Designing an antibody against HypA

How can an antibody cover greasy helical surfaces while also satisfying the acidic side chains and exposed backbone beside them? That is the problem posed by this site on HypA, a hydrogenase maturation factor from Actinomycetota. Every structure and binding outcome here is computed, not measured.

Target sequence: MHEMGICDGILSASLDAAAKENATRVNSIDVTIGDLTEIQGEALQFAFGVLTKDTIAENAVLNITTVSALSRCADCAAEFSHGRFDAKCPECGSYMCELLQGRELRVDAIDID

Starting heavy and light variable domains: VH: QVQLQESGAEVMKPGASVKISCKATGYISIYSSFEWMKQRPGGGLEYIGEIYTYNGKTYYNEKFKGKATFTADTSSNTAYMQLSSLTSEDSAVYYCARGYRTPGYWGQGTTLTVSS VL: DIELTQSPATLSVTPGDSVSLSCRASQSVLFLLHWYQQKSHEPPRLLIKYASVLASGIPSRFSGSGSGTDFTLSINSVETEDFGMYFCGQSYEKPKTFGGGTKLEIK

The predicted pose of the binder on its target:
Amino acid sequence: MHEMGICDGILSASLDAAAKENATRVNSIDVTIGDLTEIQGEALQFAFGVLTKDTIAENAVLNITTVSALSRCADCAAEFSHGRFDAKCPECGSYMCELLQGRELRVDAIDID
Amino acid sequence: QVQLQESGAEVMKPGASVKISCKATGYISIYSSFEWMKQRPGGGLEYIGEIYTYNGKTYYNEKFKGKATFTADTSSNTAYMQLSSLTSEDSAVYYCARGYRTPGYWGQGTTLTVSS
Amino acid sequence: DIELTQSPATLSVTPGDSVSLSCRASQSVLFLLHWYQQKSHEPPRLLIKYASVLASGIPSRFSGSGSGTDFTLSINSVETEDFGMYFCGQSYEKPKTFGGGTKLEIK
């Protein structure tokens, strides 16, 4: 389950940021995750609860914001939501599409003491 | 890039005490611990315990309480383990290690020989 | 204390073979099971963390699977540098514990 490695990365980055501020506690971590990452939010929450134990982030809230995959057709400029395998513009049938969002994986903010 | 350097091999008599050092260089989170492990020849690894340098908190495996004592010097990023009342059963290689949630960086090992 | 039982104790293989090593915990450790390699006269080296996450710099021929009590380390196409000892270790509860090891040796 790749959510464990993703969660480890999120926690490591958050603790590094907390260290720069000499924090004694992390209360919450805000992340943005795109649909094309295929990360399961429930699995990520479970991994987070396990990995934060015995750290300054124990009992911290993980706030997940998801973003839908969105593309724009280069031929007709239609914007459309899609899944991982939907490479074709629904308006004109073109495969010349630019991904606008949906692959995000970032820590947006942490709340610390 | 992270490196852990332990103090050199020791030959000691029964009843003595020894202090092993572990100096970390490179970037390591202040929230990680220094962990200590014992390995006898041909044997597996035994976890002795750990110390967190940022708050001084320690944990000792019950098997090693009274045998091992941990200290640390935050300014030099160095941890120490003292072993007391040495016996031949203390002859082993001792490792320090560090990492997030699980040790990914290990020292080279300190060989301790206790003989009369 | 959580006991980790590794099997087999020894695997004798030819370079190019694929192998699997087993680690069984006496109680659930969730995914907090890690795999280490140790060559003669060297410290342990972390291979796999959290049951299945490949550690930095470790070749992709190594992989891990399992959760709870049953865990497997797999090596696809063993190379000559892979011979040595393999240990599992758990960090679910203290004291942290290690398995007795599996020796991977040339046939």

Numbering runs sequentially along each chain. Antibody residues are marked heavy or light, and all others belong to the target.

Design 1. Problem: Is weaker binding predicted, relative to the starting design, after changing heavy tyrosine 27 to leucine and heavy tyrosine 100 to asparagine? Solution: No, comparable binding is predicted. In CDR-H1, heavy Leu27 gives up the tyrosine's packing and hydrogen bond with target Asp16. In CDR-H3, heavy Asn100 leaves Leu15 and only grazes Ser12. Neither tyrosine seems essential, and the starting design stays.

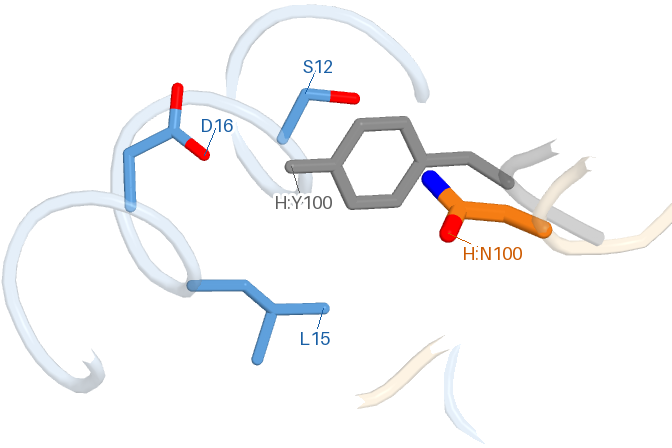
Heavy tyrosine 100 to asparagine near target Ser12, Leu15 and Asp16, with the old side chain gray, the new one orange and target residues blue. In every panel, a dashed line is a polar contact in that particular model; the text counts only contacts that most of the models share.

Design 2. Problem: Does changing light phenylalanine 31 to arginine and light tyrosine 50 to phenylalanine strengthen predicted binding? Solution: No, predicted binding gets far weaker. Light Phe31, in CDR-L1, lies against target Met4, Phe46, Ala47, Val50 and Leu51, whereas arginine keeps only Met4. Light Phe50, in CDR-L2, still packs but lacks the hydroxyl that bonds to Asp8. Both a charge on greasy surface and a lost hydrogen bond could contribute.

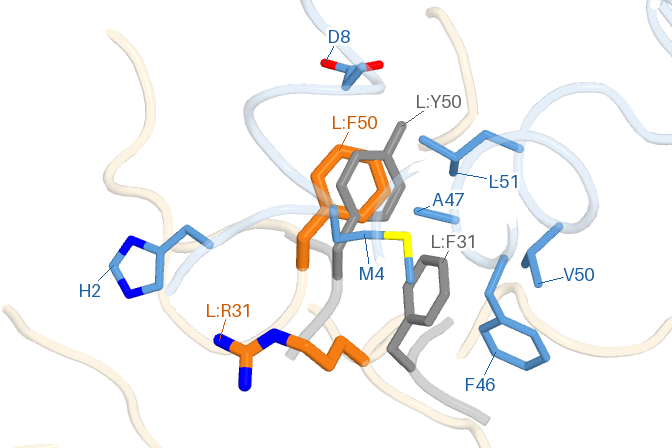
Light phenylalanine 31 to arginine and tyrosine 50 to phenylalanine, near target Met4, Asp8, Phe46 and Leu51.

Design 3. Problem: True or false: changing heavy tyrosine 100 to arginine and heavy arginine 101 to lysine is predicted to outperform the best design so far. Solution: True. Heavy Arg100 trades packing on target Leu15 for a salt bridge with Asp8, a hydrogen bond to Ser12 and packing on Leu11 and Thr55. Heavy Lys101 keeps the hydrogen bond to the Lys53 backbone and rests on Leu51 instead of Thr55. Long, positive side chains plausibly suit this mixed acidic and nonpolar surface, though the credit cannot be divided. Both replacements carry forward.

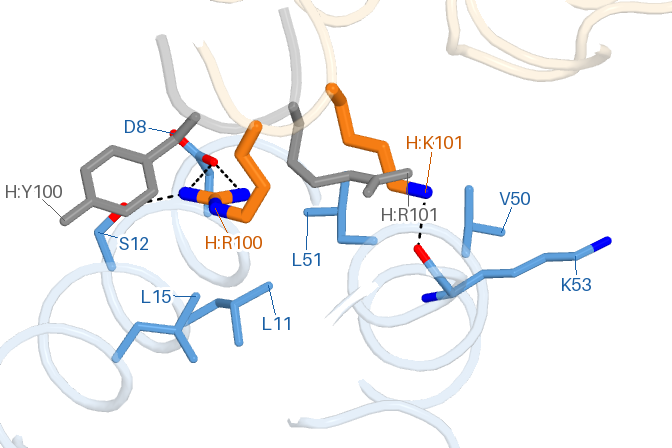
Heavy tyrosine 100 to arginine and arginine 101 to lysine, near target Asp8, Ser12, Leu51 and Lys53.

Design 4. Problem: True or false: changing light phenylalanine 31 to aspartate and light lysine 94 to threonine alters predicted binding very little. Solution: False; it deteriorates sharply. Light Phe31 here touches target Met1, Met4 and Phe46, but aspartate retains only Met4. In CDR-L3, light Thr94 loses the lysine's faint contact with Asp54. As with arginine, a charge at light 31 probably suits the nonpolar patch poorly, although the replacement is again not isolated.

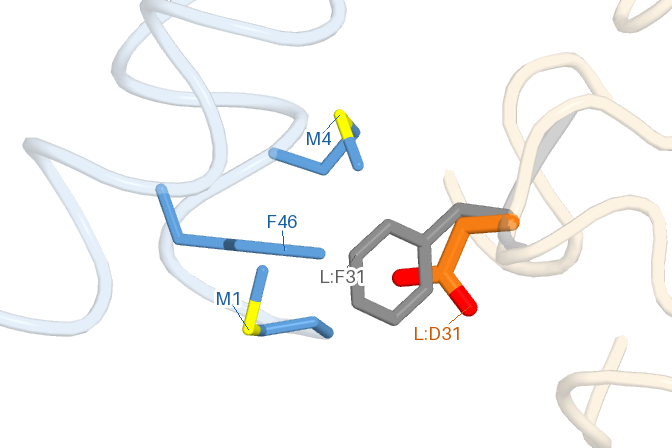
Light phenylalanine 31 to aspartate, near target Met1, Met4 and Phe46.

Design 5. Problem: Is changing heavy isoleucine 30 to lysine and heavy serine 32 to glutamine a predicted upgrade? Solution: No, more of a sidegrade. Heavy Lys30, in CDR-H1, preserves the packing on target Ala19 and adds a hydrogen bond to Asn22. Heavy 32 makes no lasting contact either way. The new bond may gain little because water competes for it. Neither replacement is kept.

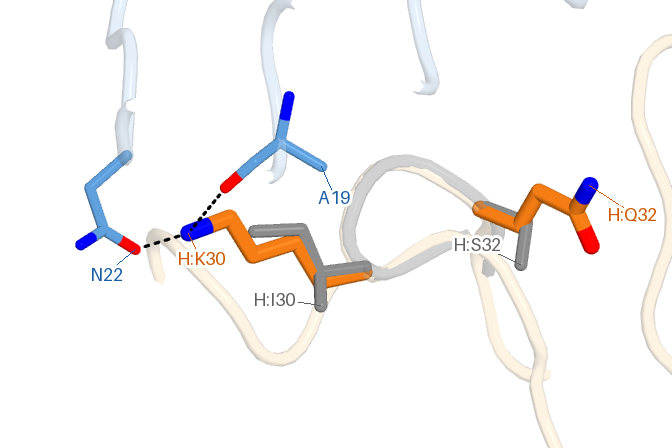
Heavy isoleucine 30 to lysine and serine 32 to glutamine, near target Ala19 and Asn22.

Design 6. Problem: With heavy isoleucine 30 to lysine and heavy threonine 53 to proline, would the modelled antibody lose grip? Solution: No, its modelled grip stays about the same. Heavy Lys30 again rests on target Ala19 and bonds to Asn22, while heavy 53, in CDR-H2, has no steady contact before or after. The extra hydrogen bond again brings no evident benefit, and the pair is set aside.

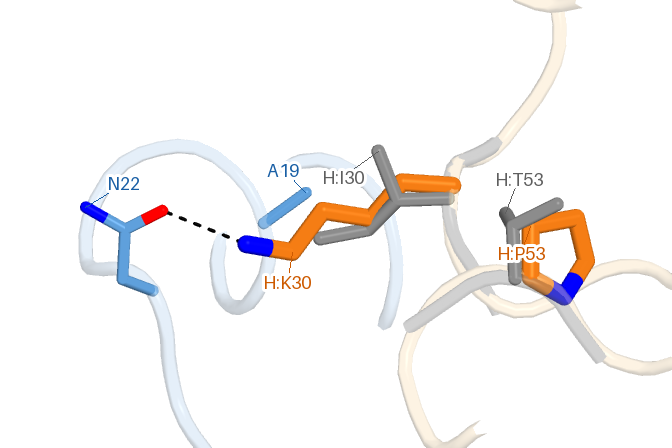
Heavy isoleucine 30 to lysine and threonine 53 to proline, near target Ala19 and Asn22.

Design 7. Problem: Is weaker binding predicted, relative to the best design so far, after changing heavy tyrosine 31 to tryptophan and light tyrosine 50 to glutamate? Solution: Yes, far weaker binding is predicted. Heavy Tyr31, in CDR-H1, packs against target Leu15, Ala18, Ala19 and Ile56 and bonds to the backbone of Ala18 and Ala23. Light Tyr50 covers Met4, Asp8 and Leu51 and bonds to Asp8. The variant has no reliable placement, so its contacts are unknown. Tryptophan may be too bulky, and glutamate may repel Asp8.

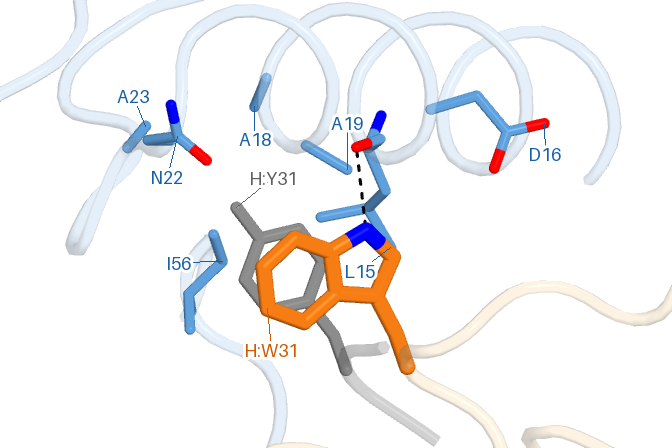
Heavy tyrosine 31 to tryptophan, near target Leu15, Ala18, Ala19, Ala23 and Ile56.

Design 8. Problem: Does changing heavy tyrosine 52 to asparagine and heavy arginine 100 to aspartate strengthen predicted binding? Solution: No, it stays about the same. Heavy Asn52, in CDR-H2, loses a marginal contact with target Asp54. Heavy Asp100 gives up the Asp8 salt bridge and the packing, merely brushing Ser12. Elsewhere, heavy Tyr31 and Tyr54 gain backbone hydrogen bonds to Ala19 and Ala23 respectively, while heavy Tyr54 leaves Ile56. These shifts may compensate, or the salt bridge may matter less than it appears to. Design 3 remains the best so far.

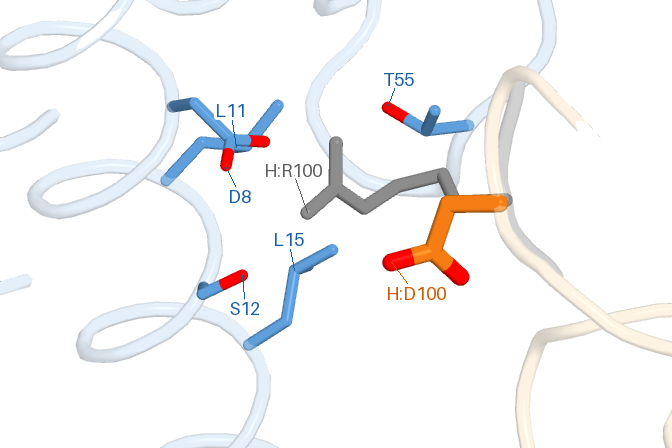
Heavy arginine 100 to aspartate, near target Asp8, Leu11, Ser12 and Thr55.

Design 9. Problem: True or false: changing heavy serine 29 to proline and heavy arginine 100 to glutamine is predicted to outperform the best design so far. Solution: False, the two roughly tie. Heavy 29, in CDR-H1, makes no steady contact in either form. Heavy Gln100 only skims target Leu15 and Thr55, losing the bonds to Asp8 and Ser12. The contacts do not explain the tie, but heavy 100 looks tolerant. Neither replacement carries forward.

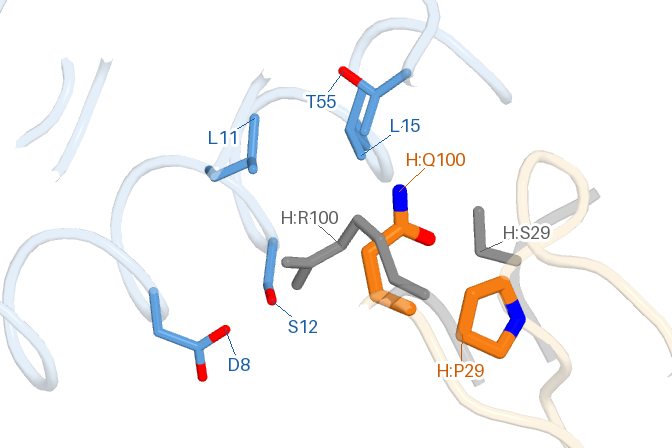
Heavy arginine 100 to glutamine and serine 29 to proline, with target Asp8, Ser12, Leu15 and Thr55.

Design 10. Problem: True or false: changing heavy tyrosine 52 to lysine and light alanine 55 to glutamate alters predicted binding very little. Solution: False; it improves. Heavy Lys52 turns a glancing contact with target Asp54 into a salt bridge, while light 55, in CDR-L2, has no steady contact before or after. Heavy Tyr31 gains a bond to the Ala19 backbone, light Tyr50 leaves Met4, and heavy Glu50 now sits near the like-charged Asp54. The salt bridge is a likely contributor, since uncharged asparagine brought no gain, but it is not tested alone. Both replacements carry forward.

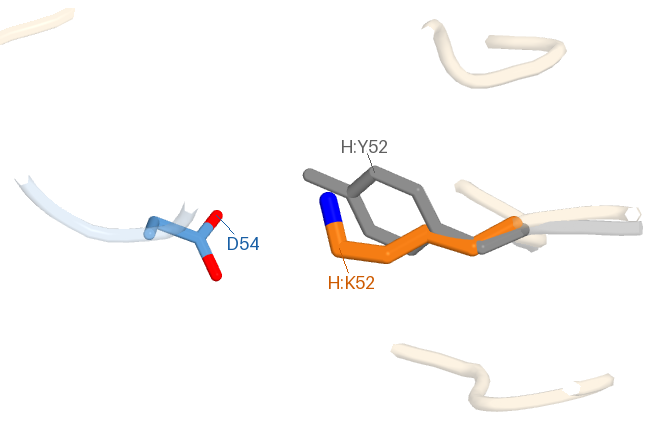
Heavy tyrosine 52 to lysine, near target Asp54.

Design 11. Problem: Is changing heavy tyrosine 54 to leucine and heavy lysine 101 to glutamine a predicted upgrade? Solution: No, a downgrade. In CDR-H2, heavy Leu54 hardly reaches target Ile56, where the tyrosine packs. Heavy Gln101 loses the Lys53 backbone bond and only brushes Val50, Leu51 and Lys53. Light Phe31 also slips off Ala47. The shorter side chains probably leave a looser fit.

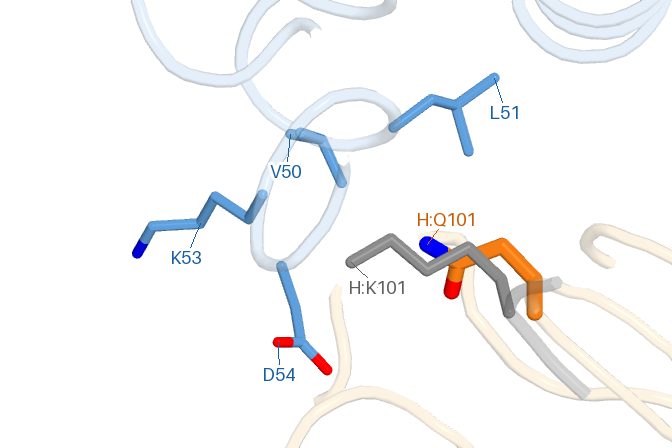
Heavy lysine 101 to glutamine, near target Val50, Leu51 and Lys53.

Design 12. Problem: With heavy arginine 100 to leucine and heavy lysine 101 to arginine, would the modelled antibody lose grip? Solution: No, its modelled grip stays about the same. Heavy Leu100 forfeits the salt bridge to target Asp8 but packs on Leu11, Leu15 and Thr55. Heavy Arg101 keeps Leu51 and bonds to the backbone of Val50 as well as Lys53. Either long, positive residue seems able to serve at heavy 101. Design 10 remains the best so far.

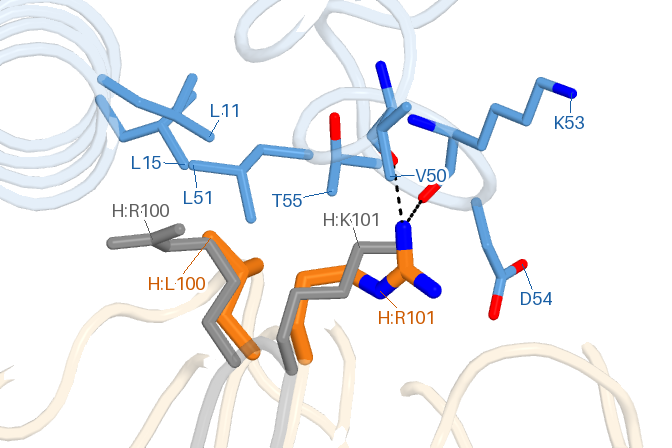
Heavy arginine 100 to leucine and lysine 101 to arginine, near target Leu11, Leu15, Val50 and Lys53.

Design 13. Problem: Is weaker binding predicted, relative to the best design so far, after changing heavy tyrosine 31 to leucine and heavy glutamate 50 to tyrosine? Solution: Yes, much weaker binding is predicted. Heavy Leu31 still touches target Leu15, Ala19 and Ile56 but loses the packing on Ala18 and every backbone hydrogen bond. Heavy Tyr50, in CDR-H2, removes the like charge near Asp54 without making a steady contact, and light Val53 leaves Met4. Nonpolar packing alone appears insufficient at heavy 31, though the other replacement may share the blame.

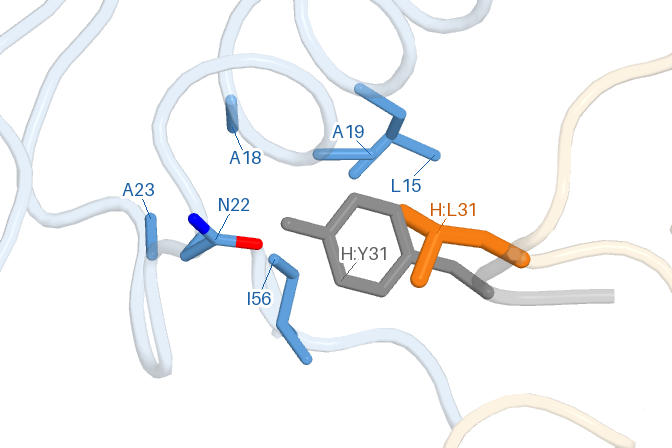
Heavy tyrosine 31 to leucine, near target Leu15, Ala18, Ala19, Ala23 and Ile56.

Design 14. Problem: Does changing light leucine 30 to glycine and light tyrosine 50 to asparagine strengthen predicted binding? Solution: No, predicted binding gets far weaker. Light Leu30, in CDR-L1, covers target Phe46 and Val50, while light Tyr50 packs on Asp8 and Leu51 and bonds to Asp8. No trustworthy pose emerges for the variant. Glycine has no side chain to pack, and asparagine is probably too short to stand in for tyrosine.

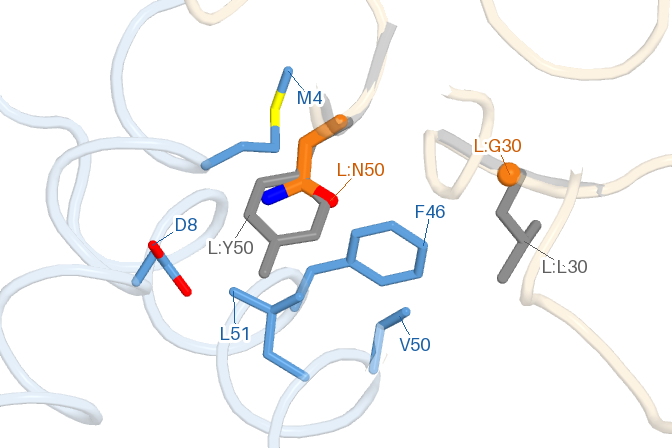
Light tyrosine 50 to asparagine and leucine 30 to glycine, laid onto the earlier design's pose near target Asp8, Phe46, Val50 and Leu51.

Design 15. Problem: True or false: changing heavy tyrosine 31 to valine and light tyrosine 50 to asparagine is predicted to outperform the best design so far. Solution: False, it falls far short. The replacements remove one ring that reaches the target backbone around Ala18 and another that bonds to Asp8. The variant's placement is uncertain, but neither small side chain is likely to combine packing and hydrogen bonding as tyrosine does.

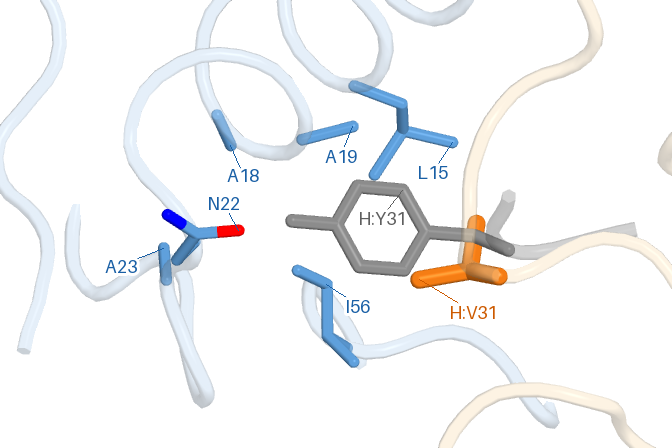
Heavy tyrosine 31 to valine, near target Leu15, Ala18, Ala19, Ala23 and Ile56.

Design 16. Problem: True or false: changing light leucine 32 to histidine and light tyrosine 50 to arginine alters predicted binding very little. Solution: False; it deteriorates greatly. Light Leu32, in CDR-L1, rests on target Val50, and light Tyr50 spans Asp8 and Leu51. The variant cannot be placed with confidence. Arginine could in principle pair with Asp8, but both new side chains may be too polar for the greasy surface alongside.

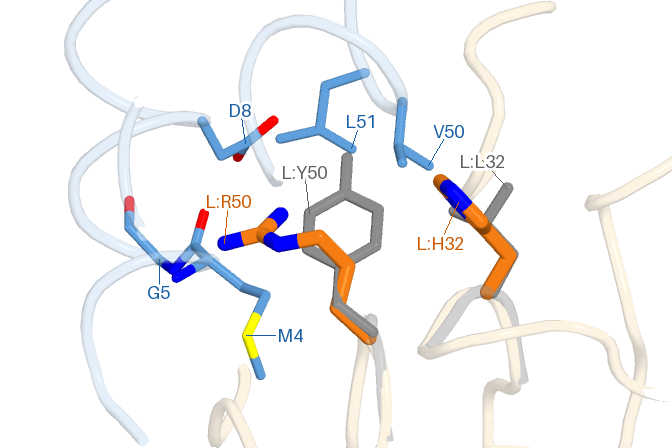
Light tyrosine 50 to arginine and leucine 32 to histidine, laid onto the earlier design's pose near target Asp8, Val50 and Leu51.

Design 10 is the best overall and is predicted to bind better than the start, with moderate confidence in its interface. It carries heavy Lys52, Arg100 and Lys101 and light Glu55.

Final sequence: VH: QVQLQESGAEVMKPGASVKISCKATGYISIYSSFEWMKQRPGGGLEYIGEIKTYNGKTYYNEKFKGKATFTADTSSNTAYMQLSSLTSEDSAVYYCARGRKTPGYWGQGTTLTVSS VL: DIELTQSPATLSVTPGDSVSLSCRASQSVLFLLHWYQQKSHEPPRLLIKYASVLESGIPSRFSGSGSGTDFTLSINSVETEDFGMYFCGQSYEKPKTFGGGTKLEIK

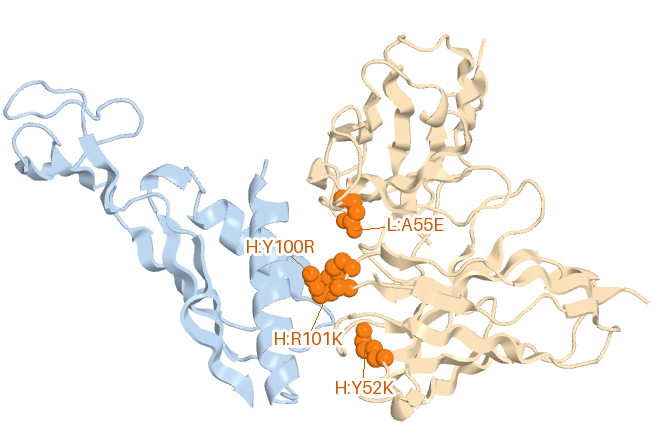
The whole final complex, with the target pale blue, the antibody pale orange and side chains that differ from the start as orange spheres.

The predictions favor nonpolar side chains at light 30, 31 and 32, notably phenylalanine at 31, over the target patch formed by Met4, Phe46, Ala47, Val50 and Leu51. They also favor tyrosines that both pack and hydrogen-bond: heavy Tyr31 against the backbone around Ala18, and light Tyr50 at Asp8. Every design altering light 31, heavy 31 or light 50 fares far worse in the models, although each also carries another replacement.

Around this core, the predictions favor lysine at heavy 52 for target Asp54, lysine or arginine at heavy 101 for the Lys53 backbone, and keeping heavy Tyr54 on Ile56. Light Lys49 and Lys94 also pair with Asp8 and Asp54 respectively in the final model. Heavy 27, 30 and 100 appear permissive. What the predictions disfavor is charge on the nonpolar patch, shrinking its covering side chains, and giving up the ring or hydroxyl of heavy Tyr31 or light Tyr50.